Designing a minibinder against an Algoriphagus dioxygenase

The target was a phytanoyl-CoA dioxygenase family protein from Algoriphagus sp. The site was a broad surface of strands and loops that took in both ends of the chain. All the structures and binding effects here came from computation, and none was measured.

The target had this sequence: MPRSGLIQRSRWRITPWHADQYYWPIDTDNTITAWIPIQATPLEMGPLEFSAKSQQIVFGRDLQIGDYSETKIKDNLRTNNFEQVIEAFDLGEVSFHSGWVFHRAGANQTDQIRKVMTVIYMDAEAKLMNPKNDNQIHDWNTWCPGAKIGEVIDTELNPVVG

The starting binder, 84 residues long, had this one: KKITLKEAVEELNKMGKFRAMIGADKEIAEILMERFKNFEKKRDFDDNEIIKAKVLGLSREELKELFDEVIKLAEEEGIEFEEY

Predicted starting complex, target first:
């Protein structure tokens, strides 16, 4: 489940191919995630891998994160020749990605836990939509508690930042 | 090129005004957003849909101290890093 907040990746775990936007019951695609590793993150530690231009396709947008999404999204991206982008992060480097960009992280092959802070941003006028699945109900209750369907999301957890 | 956090979010995603979605870690998120105000854009992988940037105004030592403080603050507040 994509998250704002403090996340970690222990040894040998992966983050399957997914798009974060699937989880959010909001009426806009104007979202961006800041991914802030709180240590230098060499390639063997499993930094994010992105599929460039994958925000332009619909296939896989209805898939929750898991083994099925890993297989199906990977196969579709390869068949359609999408470019995969991955780089190590030096200390103080961060990435920003749009909510429909497909991404994953490979296994952490090191003995150090990879720790990351994420911050998700959305359009200040984003409105709550009727949730399409249990994952969107969960994210409504977790990140937008008290927001009402059809109204601008303006809870205590959703401060205007800029 | 130097960019502010506001410029990065607005220009990169064409948002005018924007909101954060933050949770139980609100204090920590606010600390990081206050310190991570300005960036040097390093690479644009996908027409502003995917970028990598470097935070400005903090030395390597200051970054280590800040990140150690984030971990300590999470422990003090009972906020656990989730496996993901």
């Amino acid at each position: 489940m994509p998250r704002s907040g403090l996340i970690q990746r222990s040894r040998w775990r992966i983050t399957p191919w997914h798009a974060d936007q699937y989880y959010w019951p909001i009426d806009t695609d104007n979202t961006i995630t800041a991914w802030i590793p709180i240590q230098a993150t060499p390639l063997e530690m499993g930094p994010l891998e992105f599929s460039a231009k994958s925000q332009q396709i619909v296939f896989g947008r209805d898939l929750q994160i898991g083994d099925y999404s890993e297989t199906k999204i990977k196969d579709n991206l390869r068949t359609n020749n999408f470019e995969q982008v991955i780089e190590a992060f030096d200390l103080g480097e961060v990435s920003f990605h749009s909510g429909w960009v497909f991404h994953r992280a490979g296994a952490n092959q090191t003995d150090q836990i990879r720790k990351v802070m994420t911050v998700i941003y959305m359009d200040a006028e984003a409105k709550l939509m009727n949730p399409k699945n249990d994952n969107q109900i969960h994210d409504w209750n977790t990140w937008c508690p008290g927001a009402k369907i059809g109204e601008v999301i303006d809870t205590e957890l959703n401060p205007v930042v800029g | 090129k130097k960019i502010t956090l506001k410029e990065a979010v607005e220009e990169l995603n064409k948002m005018g005004k924007f909101r954060a979605m933050i949770g139980a870690d609100k204090e920590i998120a606010e600390i990081l957003m206050e310190r991570f105000k300005n960036f040097e854009k390093k690479r644009d992988f996908d027409d502003n849909e995917i970028i990598k940037a470097k935070v400005l105004g903090l030395s390597r030592e200051e970054l280590k101290e800040l990140f150690d403080e984030v971990i300590k603050l999470a422990e003090e507040e009972g906020i656990e890093f989730e496996e993901y």

Each step edited the best design so far, which I'll call the template. Edits always refer to binder residues.

The first step was L12Q+I71S+E82Q, and its predicted consequence was greatly weakened binding. In the template, helical L12 and I71 rested on target I32 and I38, while E82 formed a salt bridge with target R3. The variant could not be placed reliably, so its contacts were unknown. Losing hydrophobic cover and a charge together may have been too much. The starting design remained the template.

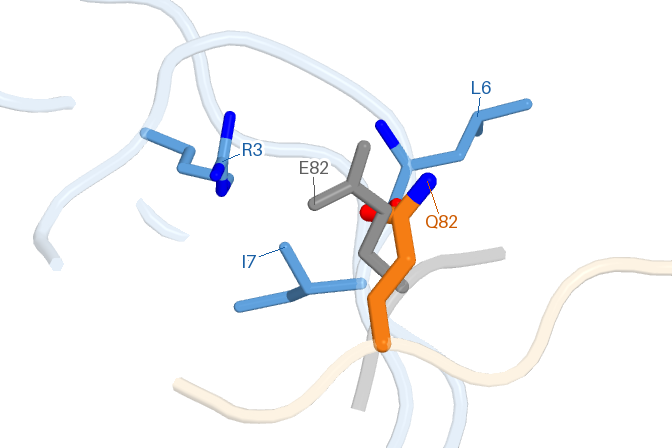
E82Q laid onto the earlier pose near target R3, L6 and I7, with the old side chain gray, the new one orange and target residues blue. In every panel, a dashed line is a polar contact in that particular model; the description keeps to bonds found in a majority of the models.

The next step, I71P+E82N+E83L, was predicted to disfavor binding. Binder E82 had paired with the backbone of target L6 and Q8, and E83 had hydrogen-bonded to target S10, but neither replacement held a lasting contact. P71 still touched target I38 and added K115, although proline tends to disturb a helix. The binder's tail seemed to have loosened, and the edits were dropped.

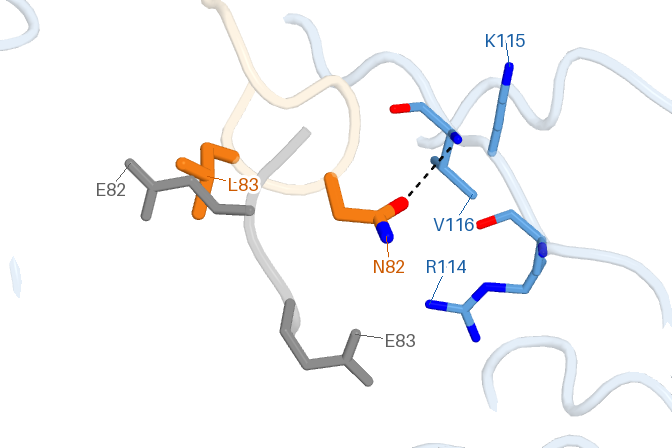
E82N+E83L near target R114, K115 and V116, with the old binder laid onto the new pose.

Under D25L+I50L, modelled binding was impaired. Binder D25 had only grazed the target, and leucine settled against target G5 and L6, while binder I28 lost its own contact with L6. At position 50, leucine kept target F50 but lost V101. A beta-branched isoleucine may have suited that strand better, though the paired edits left the cause open. The template stayed.

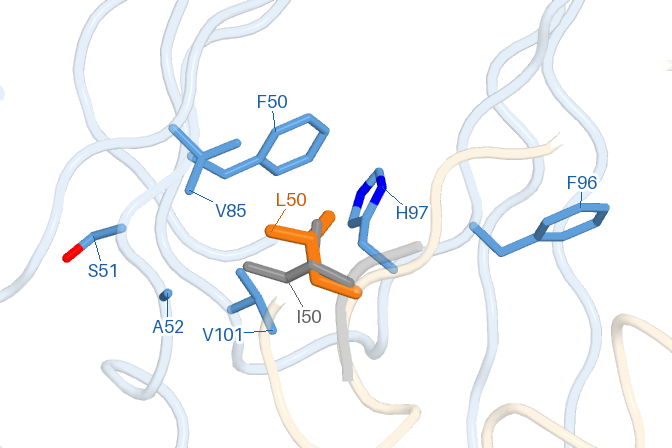
I50L among target residues including F50, F96 and V101.

Variant E10K+I22L+E49A was predicted to enhance affinity. Binder position 10 had no stable contact before or after. L22 kept the backbone bond to target L157 and the contact with P159, and now also leaned against L157. A49 kept its backbone pairing with target S98 while giving up the side-chain hydrogen bond, and binder D46 lost its salt bridge to target K53. A closer hydrophobic fit plausibly outweighed those polar losses, but no edit was tested alone. All three went into the new template.

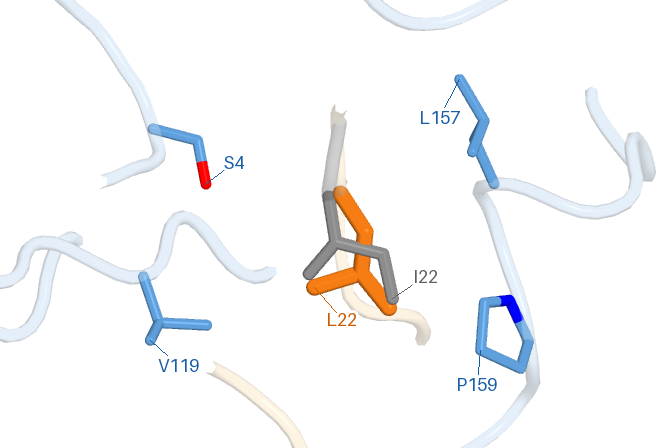
I22L beside target S4, V119, L157 and P159.

For R43K+F81W, the computed consequence was roughly preserved binding. Lysine kept arginine's salt bridge to target E87, and tryptophan met the same target residues as phenylalanine: L6, I7, Q8, I38 and K115. Apparently a positive charge and an aromatic ring sufficed in either form. With no clear gain, the template was unchanged.

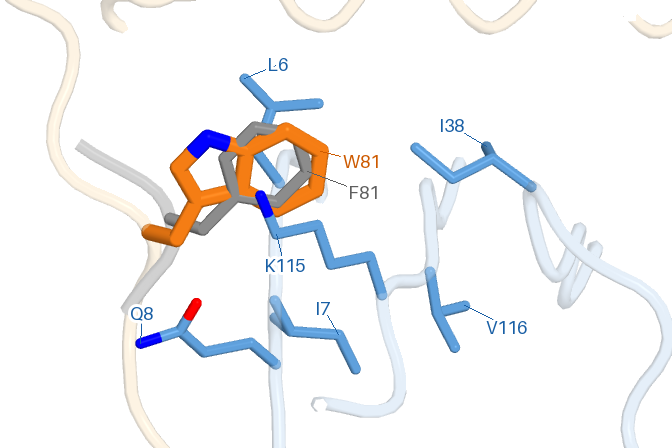
F81W with target L6, I7, Q8, I38 and K115.

A49Y+E83Q had a broadly neutral influence on predicted binding. Y49 retained the backbone bond to target S98 and also lay against that residue. Q83 still bonded to the backbone of target S10, though no longer to its side chain, and shifted from target R9 to Q8. Elsewhere, the salt bridge from binder R60 to target D90 disappeared. Gains and losses may have cancelled, and neither edit was kept.

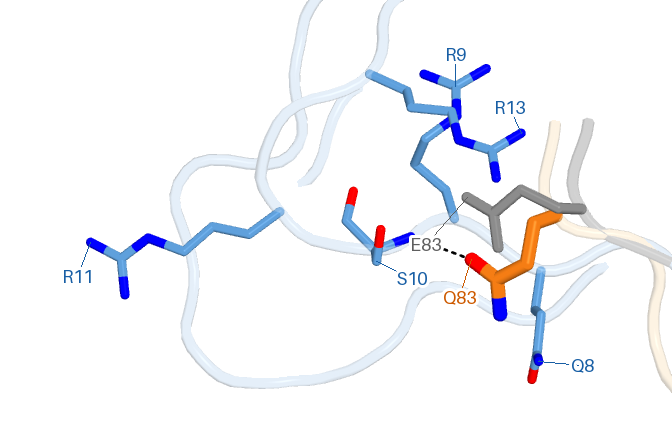
E83Q alongside target Q8, R9, S10, R11 and R13.

Under I51M+F67A, predicted binding was improved. M51 kept its backbone pairing with target F96 but lost the side-chain contact, and A67 kept target I38 but lost L91. Other parts of the binder adjusted: M15, K26 and M33 picked up target I32, L157 and V119, respectively, while binder A8 and V9 lost contacts. The local changes did not explain the gain; perhaps the binder as a whole seated better. Both edits joined the template.

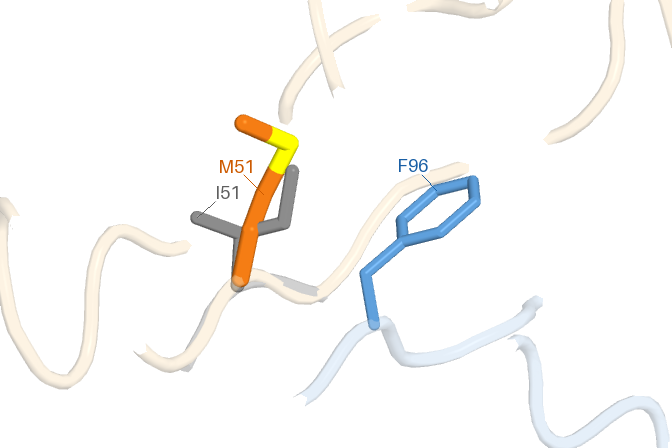
I51M next to target F96.

Variant A20Q+M21V was predicted to lower affinity sharply. Binder M21 had reached into a hydrophobic pocket of target W24, I120, M122 and W143. The shorter valine kept I120 and W143 but lost the others. Q20 moved from target V161 toward V119 and Y121. An underfilled pocket, a bulkier polar neighbor, or both could have been responsible, and the template stood.

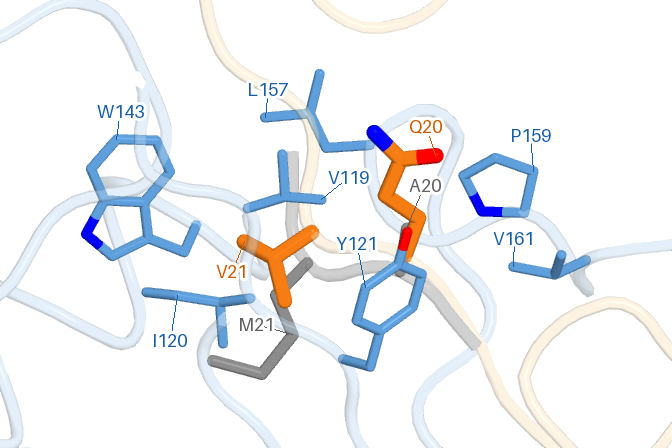
A20Q+M21V among target V119, I120, Y121, W143, P159 and V161.

The modelled consequence of I28T+E83D was weakened binding. Binder I28 had rested on target L6, whereas threonine met M117 instead. In this template, E83 formed a salt bridge with target R9 and hydrogen-bonded to S10, but aspartate only brushed target Q8 and R13. Since glutamine had been tolerated earlier, reach may have mattered more than charge here. Neither edit went forward.

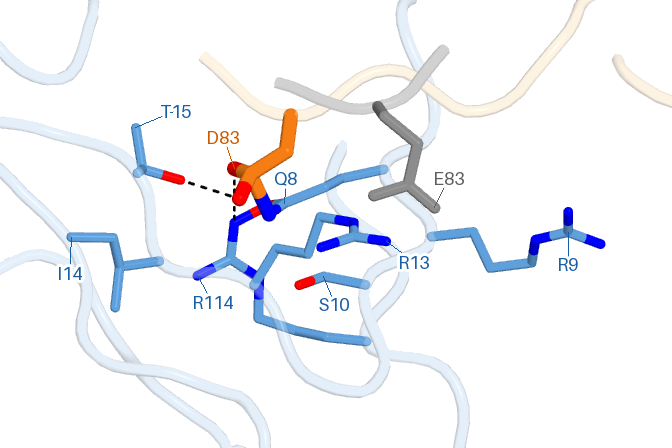
E83D near target Q8, R9, S10 and R13.

L32R+K52Q was predicted to disfavor binding strongly. Binder L32 had sat against hydrophobic target I36 and M117, and K52 had formed salt bridges with target E87 and E93. No dependable arrangement emerged for the variant. I can only infer that adding a charge at a greasy patch while removing one from an acidic patch suited neither. The template was retained.

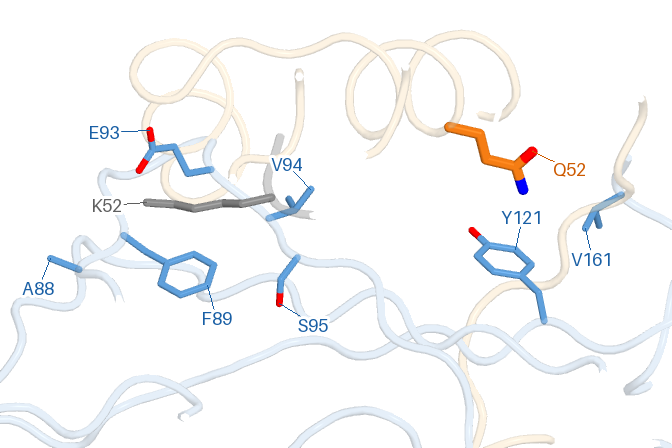
K52Q laid onto the earlier pose, with target A88, F89, E93 and V94.

Under F18G+A49H+M51R, computed binding was severely impaired. The ring of binder F18 had lain against target Y121, V161 and G162, and glycine kept only a backbone bond to V161. H49 added a hydrogen bond to target S98, and R51 preserved the backbone pairing with target F96. The missing ring was the most visible loss, although the other edits could have contributed. All were discarded.

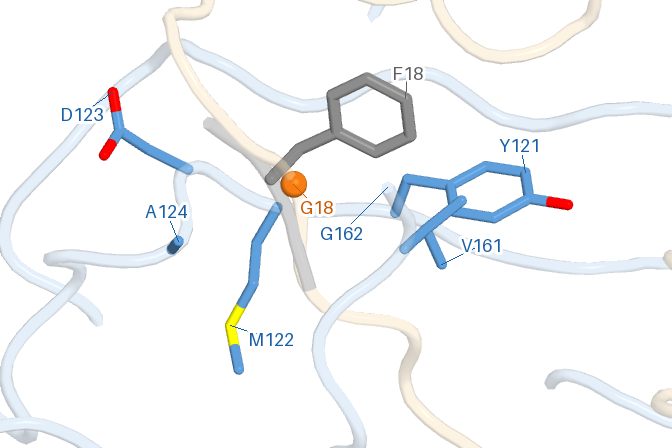
F18G beside target Y121, V161 and G162.

Variant R19W+D46Y was predicted to reduce affinity greatly. Binder R19 had formed a salt bridge with target D154 and hydrogen bonds to the backbone of target A124, I153 and N158, a network well suited to arginine's long, charged side chain. Tryptophan lay instead toward target N30, I32 and Y121, and the strand's backbone partners changed, suggesting a slipped register. Y46 also lost aspartate's bonds to target K53 and Q55. The template did not change.

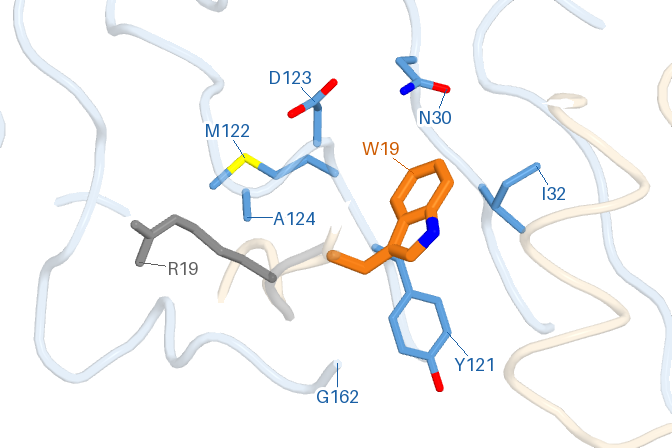
R19W with target N30, I32, Y121, M122 and D123.

With L22N+I28N, the expected consequence was much weaker binding. N22 left target L157 and P159 for I120 and W143, giving up the backbone pairing with L157. N28 lost target L6 and found no steady replacement. Both sites were hydrophobic, so small polar amides were probably poor substitutes. These edits were set aside.

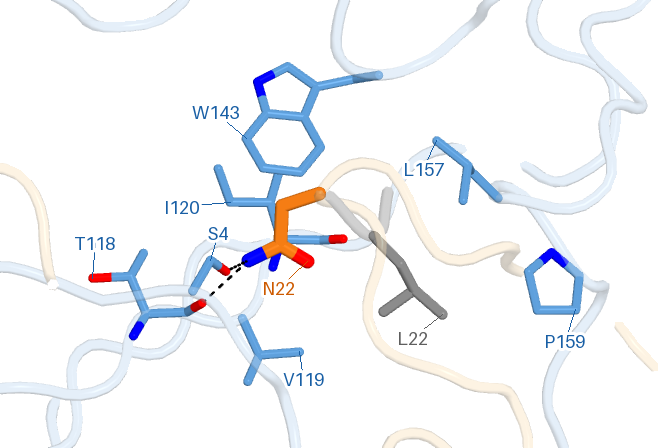
L22N among target I120, W143, L157 and P159.

K17E+F18E heavily disfavored binding in the prediction. E17 kept the backbone bond to target A124. E18 stayed paired with target V161 but lost the ring's contacts with Y121, V161 and G162. That pointed again to the phenylalanine, though extra negative charge near target D123 might also have hurt. The template held.

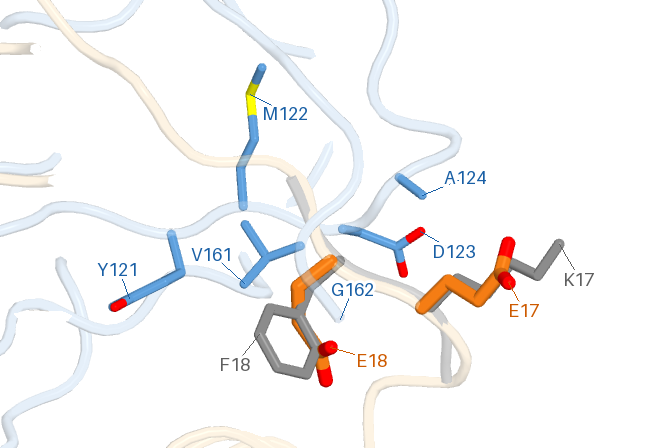
K17E+F18E near target Y121, D123, A124 and V161.

Under F18A+I28R, modelled binding was greatly impaired. A18 retained only the backbone bond to target V161, and R28 traded target L6 for M117. Every replacement of binder F18 or I28 had now lost the original hydrophobic contacts and scored a poorer prediction. That suggested both mattered, although each had always changed in company. The edits were not adopted.

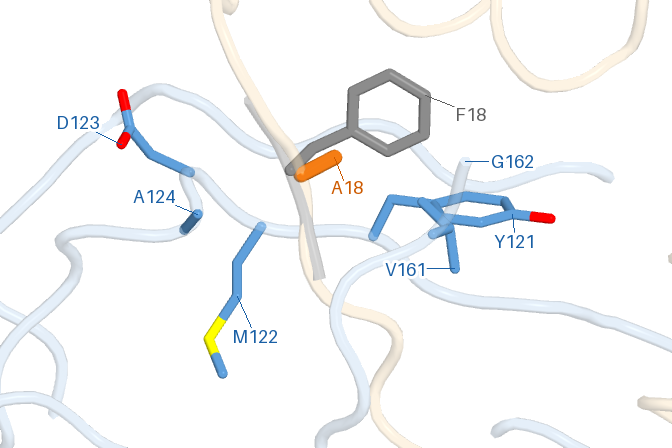
F18A with target Y121, V161 and G162.

Variant M21Y+M51R was predicted to be strongly affinity-lowering. Y21 still met target W24, I120 and M122 but exchanged W143 for C144, while R51 again kept only its backbone pairing with target F96. Flexible methionine may have fitted the pocket better than either short valine or rigid tyrosine. However, both variants carrying M51R fared badly, so arginine could have shared the blame. The template stayed as it was.

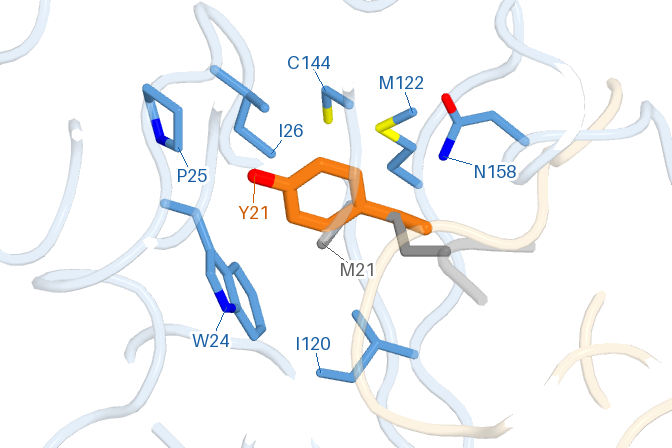
M21Y among target W24, I120, M122 and C144.

The best design overall was therefore E10K+I22L+E49A+I51M+F67A, with far better predicted binding than the start and a confidently modelled interface.

Its sequence was: KKITLKEAVKELNKMGKFRAMLGADKEIAEILMERFKNFEKKRDFDDNAIMKAKVLGLSREELKELADEVIKLAEEEGIEFEEY

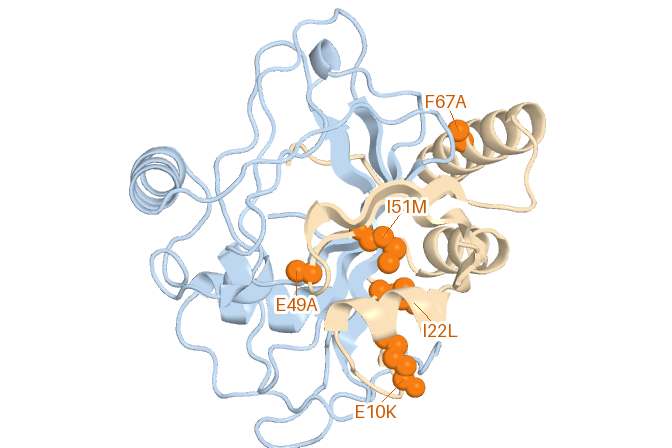
The final complex, with the target pale blue, the binder pale orange and side chains that differ from the start as orange spheres.

So what did this target want from a binder? The predictions favored backbone pairing along binder residues 17 to 22, 49 to 55 and the tail, supported by well-matched side chains. The first stretch appeared especially demanding: aromatic F18 against target Y121, R19 reaching target D154, flexible M21 in the pocket lined by target W24 and W143, and hydrophobic L22 against target L157 and P159.

Beyond it, the favored designs kept hydrophobic side chains at binder positions 12, 28, 32, 50 and 71, positive charges at 43 and 52 facing the target's acidic patch, and an aromatic ring at 81. In the tail, they kept E82 and a polar side chain of glutamate's length at 83. Position 49 accepted small or large residues, and methionine at 51 served well alongside alanine at 67.

Because edits always came in groups, these preferences remained inferences. The predictions argued against putting polar or charged groups on the hydrophobic patches, removing the ring at 18, replacing R19 or M21, or placing proline in the helix at 71.